# Fitting an antibody Fv to a bacterial SMI1/KNR4 family protein

A helical tyrosine lies at the heart of this site on a bacterial SMI1/KNR4 family protein, with glutamates along the same helix and an arginine on a nearby strand. All structures and binding outcomes described here were computed, and none was checked by experiment.

Target sequence: MNREELSKELIKKRIPHDAYSLFGGLPNESFCIAEEKQWEVYYSEKGQKTQLRQFDSEEEACEYMYAKLVNTFH

Starting Fv: VH: QVQLVQSGAEMKKPGASVKVSCKASGYIFIYSYIHWVRQAPGQGLEWMGWIFPRSGNTNYAQKFQDWVTMTRDTSINTAYMELRLRSDDTAVYYCARELFLGLSGPLADWGQGTLVTVSS VL: DIQMTQSPSFLSASVGDRVTITCRASQGINSNLAWYQQKPGKAPKLLIYAASNLARGVPSRFGGSGSGTEFTLTISSLQPEDFATYYCQQDLRSPSTFGPGTKVEIK

H: and L: mark the antibody's heavy and light chains, each numbered sequentially, and residues without a prefix belong to the target. The starting heavy chain covered the helix around Y64, while CDR-H3 and the light chain met the stretch from Q51 to Q54. In each round, a script made substitutions in the best design so far, and the variant was compared with that design.

## Round 1

H:Y31D + H:R54Y + H:L103F + L:L92F reduced predicted binding. In CDR-H1, aspartate kept the backbone hydrogen bond to N71 but gave up the tyrosine's bond to K13 and its packing against Y66 and V70. In CDR-H2, the salt bridge to E9 became a neutral hydrogen bond. These losses probably outweighed the new contacts of H:F103 with K68 and L:F92 with R53.

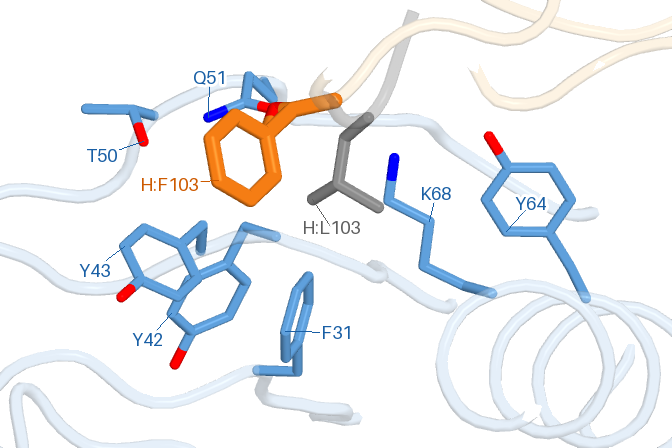
H:L103F near F31, Y43, Q51 and K68, with the old side chain gray, the new one orange and target residues blue. The close-ups each come from a single predicted structure, whose polar contacts are dashed; the description keeps to bonds found in a majority of the models.

## Round 2

H:Y31T + H:Y33F + L:R93H brought a large predicted loss. The variant could not be placed reliably, so only the old contacts offer clues. Phenylalanine lacks the hydroxyl with which H:Y33 bonded to the Y64 backbone, and threonine is much shorter than the ring that spanned K13, Y66 and V70.

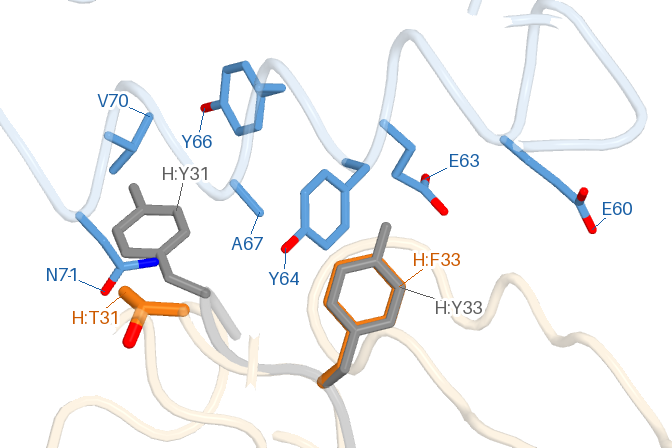
H:Y31T + H:Y33F overlaid on the earlier pose, near Y64, Y66 and V70.

## Round 3

With H:F100L + H:L103F + L:S31N + L:L92I, predicted binding improved, and all four were carried forward. The hydrophobic swaps kept their partners: H:L100 lay against Y64, A67, K68 and N71, H:F103 against F31, Y43 and Q51, and L:I92 against L52 and Q54. L:N31 bonded to the Q51 backbone, where serine had made no lasting contact, while L:D91 gained a salt bridge to R53 and L:N30 met L52. The gain plausibly came from adding polar contacts while preserving the packing.

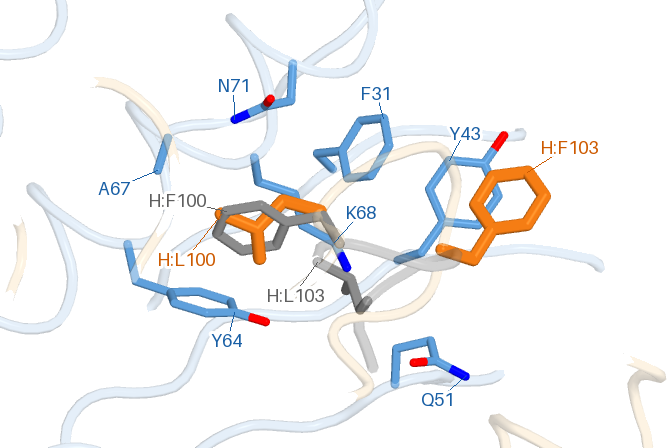
H:L103F + H:F100L among F31, Y43, Q51, Y64 and K68.

## Round 4

H:Y33G + H:N57D + H:S104D ranked far lower, with no dependable model of the complex. Glycine removed the ring that had rested on Y64 and A67. H:N57 had hydrogen-bonded to E59 and E63, so an aspartate there would probably be repelled. H:S104 had bound Q51 through its backbone, leaving the effect of that substitution less clear.

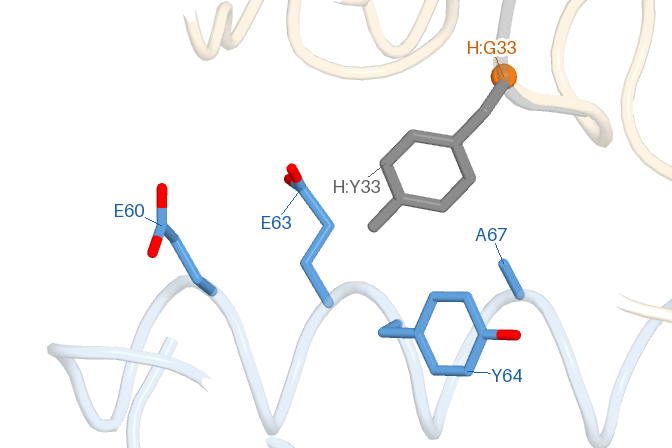
H:Y33G overlaid on the earlier pose, beside Y64 and A67.

## Round 5

Predicted binding fell sharply with H:S55M + H:E98D + L:I92L, and the binding geometry was uncertain. Methionine cannot replace the serine's hydrogen bond to E63. In CDR-H3, H:E98 had engaged both R53 and Y64, which the shorter aspartate may struggle to do. L:I92L merely restored the starting residue.

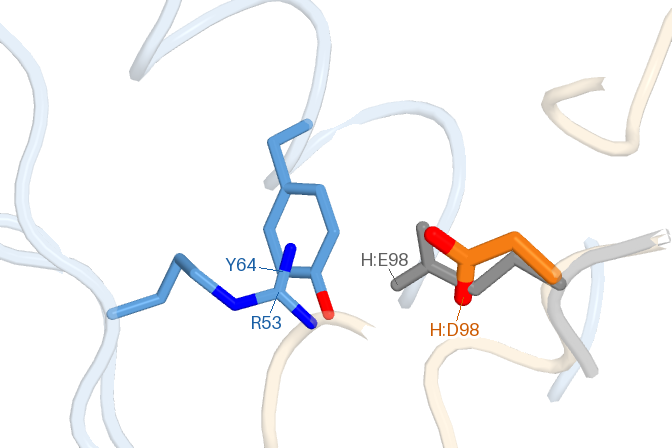
H:E98D overlaid on the earlier pose, with R53 and Y64.

## Round 6

H:F52V + H:N59M also gave a large predicted loss. The phenylalanine had covered E63 and A67, whereas valine only grazed E63. Methionine gave up the asparagine's hydrogen bond to E60. Contacts with Y66, L52 and Q51 disappeared elsewhere, suggesting that these CDR-H2 residues help seat the whole Fv.

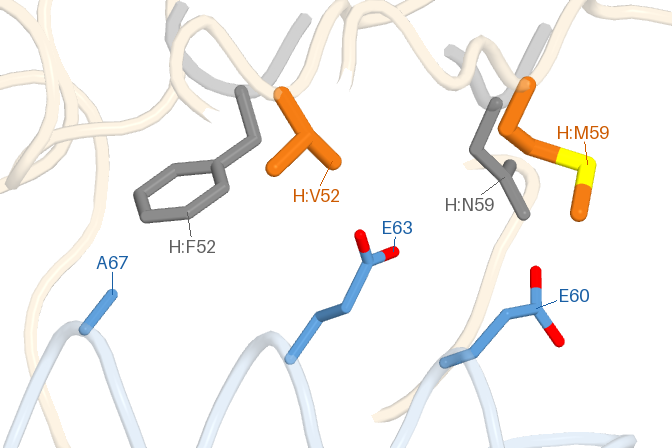
H:F52V + H:N59M facing E60, E63 and A67.

## Round 7

The pair H:Y33S + H:S55P ranked much lower and yielded no trustworthy pose. Serine has a hydroxyl, but probably cannot reach the Y64 backbone or replace the ring's packing. Proline removed the hydroxyl that had bonded to E63 and may also have distorted CDR-H2.

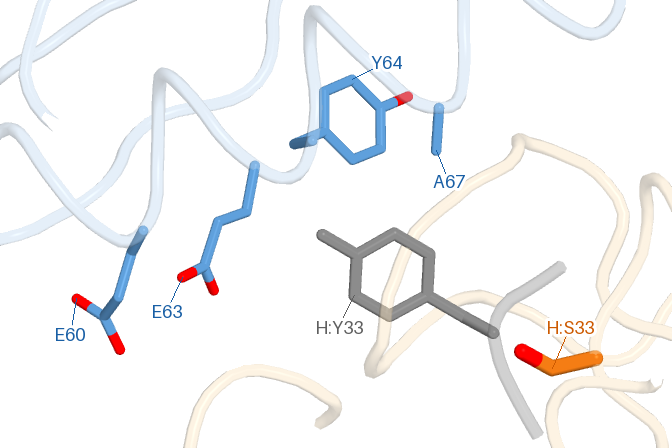
H:Y33S near E60, E63, Y64 and A67.

## Round 8

For H:S32R + H:S55A + H:G105A + L:N32V, predicted binding was greatly reduced and the placement unreliable. Alanine and valine removed the polar groups that had bonded to E63 and the L52 backbone. H:S32 had only brushed N71, and H:G105 had brushed R53 and Y64, so larger residues may have crowded these spots.

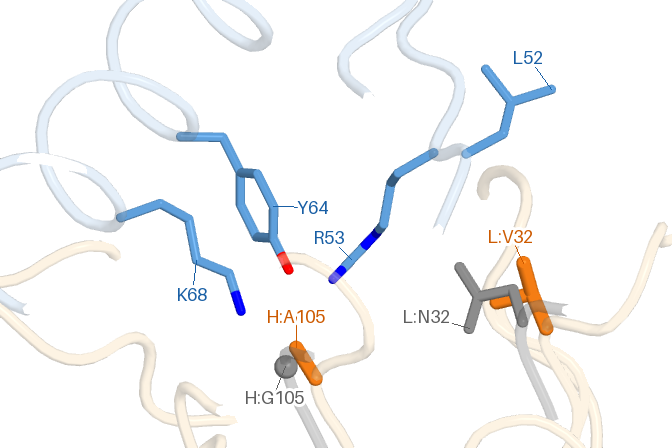
L:N32V + H:G105A around L52, R53, Y64 and K68.

## Round 9

A large predicted loss followed H:Y31L + H:R54Y + H:G105S + L:A50K. With the pose unresolved, the likeliest costs were the bond to K13, which leucine cannot make, and the salt bridge to E9, which needs a positive charge. The other substitutions enlarged residues that had made only glancing contact.

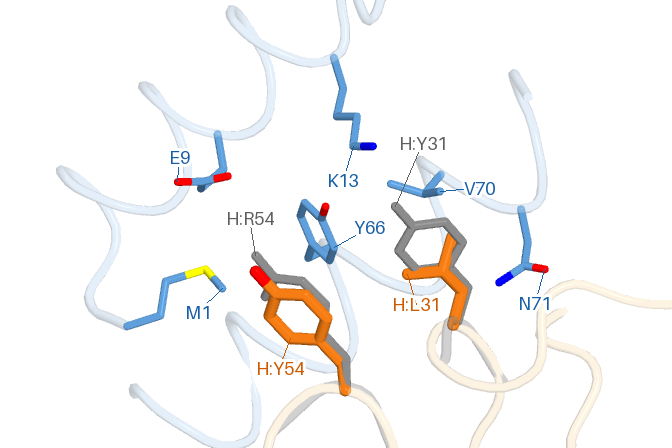
H:Y31L + H:R54Y overlaid on the earlier pose, near E9, K13, Y66 and V70.

## Round 10

H:Y31R + H:W50R + H:F52D + H:N57Y ranked far below the best design so far and could not be docked with confidence. Charged residues replaced the aromatics that had lain against E60, E63 and Y66, and a bulky ring replaced the asparagine bonded to E59 and E63. Repulsion may have contributed, with H:R31 near K13 and H:D52 near E63.

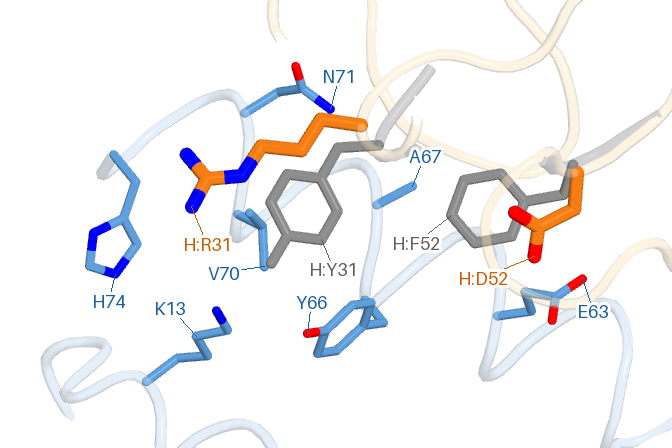
H:Y31R + H:F52D overlaid on the earlier pose, near K13, E63, Y66 and A67.

## Round 11

Predicted binding dropped steeply with H:F52Y + H:E98D + L:N31L, again without a settled pose. The added hydroxyl may not have fitted against E63 and A67, the acid facing R53 and Y64 was shortened, and leucine could not keep the asparagine's bond to the Q51 backbone.

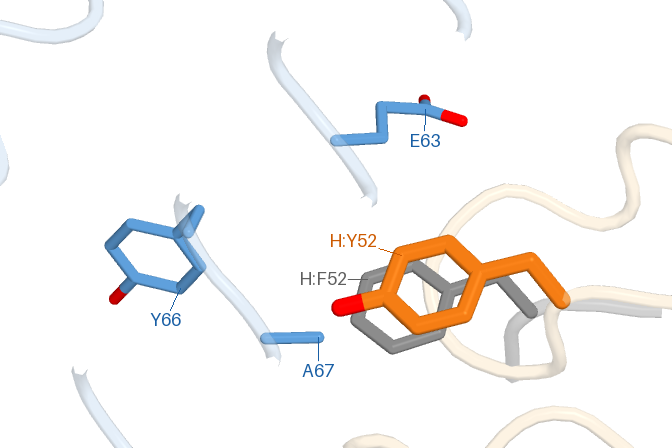
H:F52Y beside E63, Y66 and A67.

## Round 12

H:L99E + H:L101R + L:I92L produced a predicted gain and became the best design so far. The contacts do not explain it. H:99 had no steady partner before or after, H:R101 only skimmed N71 and T72 where leucine had packed against N71, and L:L92 matched the isoleucine's contacts. H:F103 even lost F31, L:N30 lost L52, and L:N31 lost its bond to Q51. Charged residues may simply suit these CDR-H3 positions better than leucines.

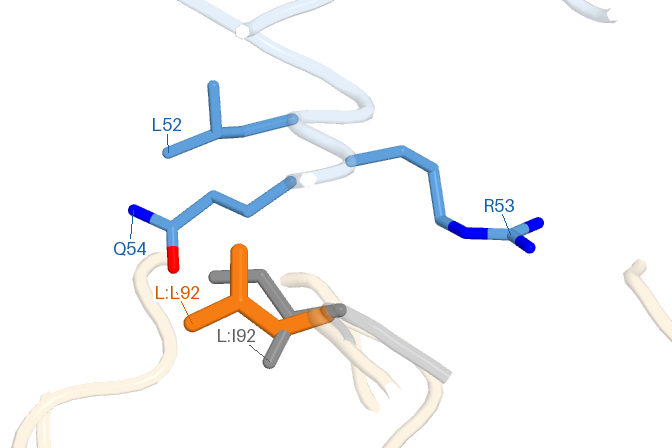
L:I92L alongside L52, R53 and Q54.

## Round 13

H:E98D + H:L100Q + L:L92W reduced predicted binding substantially. Aspartate kept the salt bridge to R53 but lost the hydrogen bond to Y64. Glutamine still met Y64 and K68 but let go of A67 and N71. New hydrogen bonds from L:W92 to Q54 and from H:R101 to the backbone of the target's H74 apparently could not offset the looser fit on the helix.

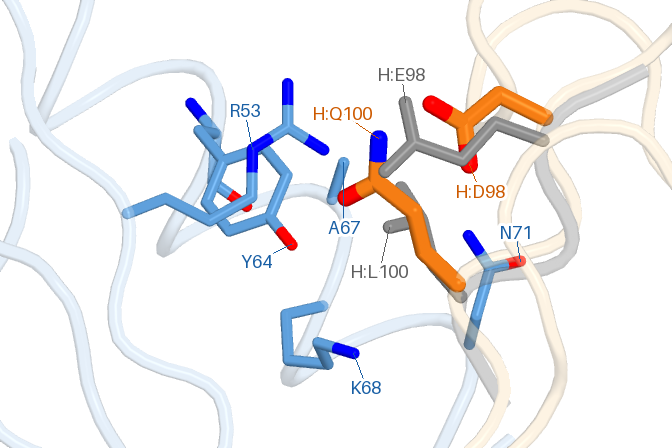
H:L100Q + H:E98D with R53, Y64, A67, K68 and N71.

## Round 14

The variant H:Y33W + H:T58H ranked lower. Tryptophan stayed against Y64 and reached F55, but the bond to the Y64 backbone vanished, and H:L100 lost N71. H:58 scarcely met E60 in either form, so the missing tyrosine hydroxyl seems the likelier cause.

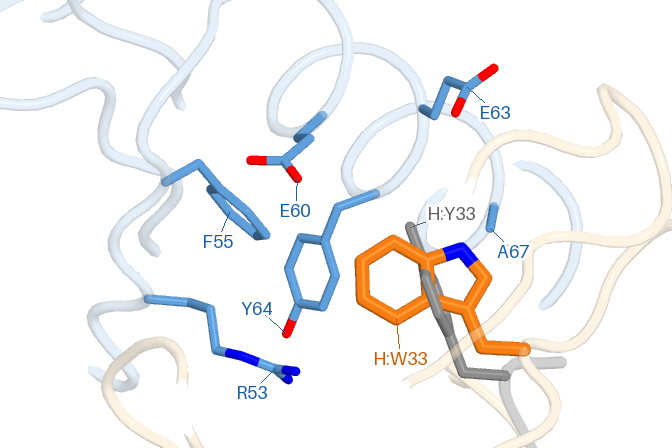
H:Y33W near F55, Y64 and A67.

## Round 15

H:Y33R + H:N57Y + H:F103L + L:N32S led to a heavy predicted loss and an ill-defined complex. The substitutions replaced the ring on Y64 and the asparagines bonded to E59, E63 and the L52 backbone. H:F103L, facing Y43 and Q51, restored a residue that had packed there at the start, making it a weaker suspect.

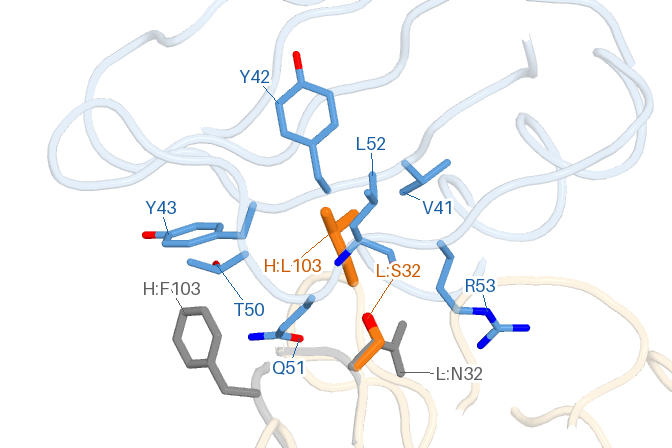
H:F103L + L:N32S overlaid on the earlier pose, near Y43, Q51 and L52.

## Round 16

With H:Y31V + H:E98G + L:L92Y, the design ranked far lower and had no reliable orientation. Valine cannot hydrogen-bond to K13 through its side chain, and glycine removed the carboxylate that had held R53 and Y64. The effect of a larger ring against L52 and Q54 could not be separated from these changes.

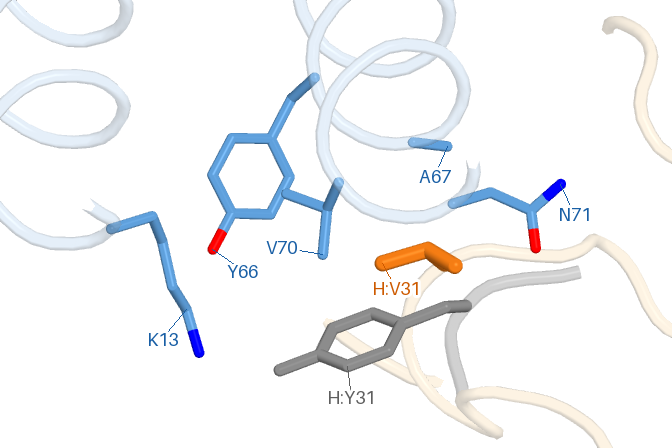
H:Y31V near K13, Y66, V70 and N71.

## Round 17

H:I28T + H:P53A improved predicted binding, and both were kept. Neither position contacted the target consistently before or after, and the only addition was packing of H:E98 against Y64. Any benefit was presumably indirect, perhaps through a more polar CDR-H1 surface or a less constrained CDR-H2.

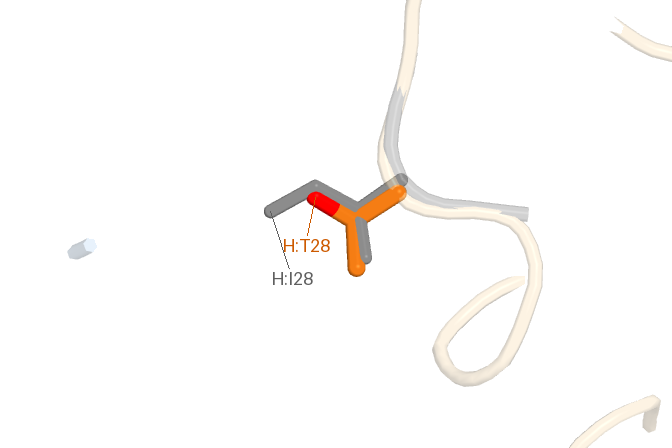
H:I28T, with no target residue close enough to be drawn.

## Round 18

H:Y31I + H:F103Y + L:R93H gave a predicted loss. Isoleucine touched V70 and N71 but lost K13 and Y66. H:Y103 lost Y43 and the backbone bond to Q51, while L:H93 kept a hydrogen bond to Q54 without the arginine's packing. H:S104 gained a bond to Y64, but other CDR-H3 contacts with Y64, K68 and T72 disappeared, suggesting that the loop had shifted.

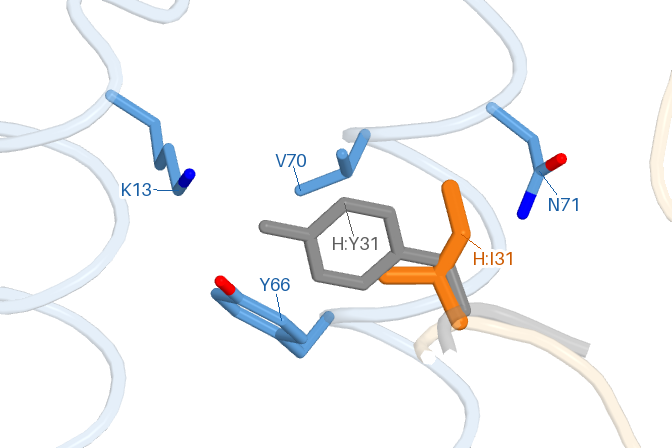
H:Y31I facing K13, Y66, V70 and N71.

## The best design and what the target favors

The best design overall came from round 17. It carried H:I28T + H:P53A + H:L99E + H:F100L + H:L101R + H:L103F + L:S31N, ranked far higher than the start, and had a confidently predicted interface.

Final Fv: VH: QVQLVQSGAEMKKPGASVKVSCKASGYTFIYSYIHWVRQAPGQGLEWMGWIFARSGNTNYAQKFQDWVTMTRDTSINTAYMELRLRSDDTAVYYCAREELRGFSGPLADWGQGTLVTVSS VL: DIQMTQSPSFLSASVGDRVTITCRASQGINNNLAWYQQKPGKAPKLLIYAASNLARGVPSRFGGSGSGTEFTLTISSLQPEDFATYYCQQDLRSPSTFGPGTKVEIK

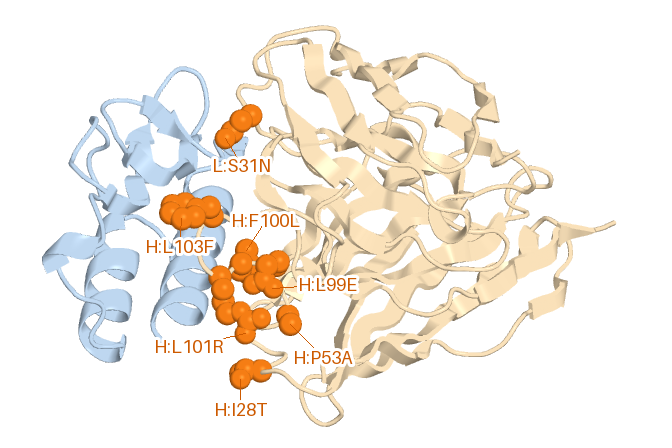
The final complex, with the target pale blue, the binder pale orange and side chains that differ from the start as orange spheres.

No substitution was tried alone, so the preferences at each position are inferences. Along the helix, the predictions favored tyrosines that both pack and hydrogen-bond: H:Y31 at K13, Y66 and V70, and H:Y33 at Y64. Every variant that replaced either ranked lower. They also favored aromatic H:W50 and H:F52 against E60, E63 and A67, with the small neutral donors H:S55, H:N57 and H:N59 serving the glutamates.

The modelled interface paired H:R54 with E9, and both H:E98 and L:D91 with R53, with the longer glutamate also reaching Y64. Hydrophobic residues suited H:100 on the helix and H:103 against Y43 and Q51, where leucine and phenylalanine, respectively, were retained. At L52 and Q54, the predictions favored leucine or isoleucine at L:92, supported by hydrogen bonds from L:N32 and L:R93.

The predictions argued against removing these hydrogen-bonding groups, placing acids beside the target's glutamates, shortening H:E98, enlarging H:G105 or putting an aromatic at L:92. The predicted gains came with conservative hydrophobic swaps and substitutions at the edge of the interface, leaving its polar anchors in place.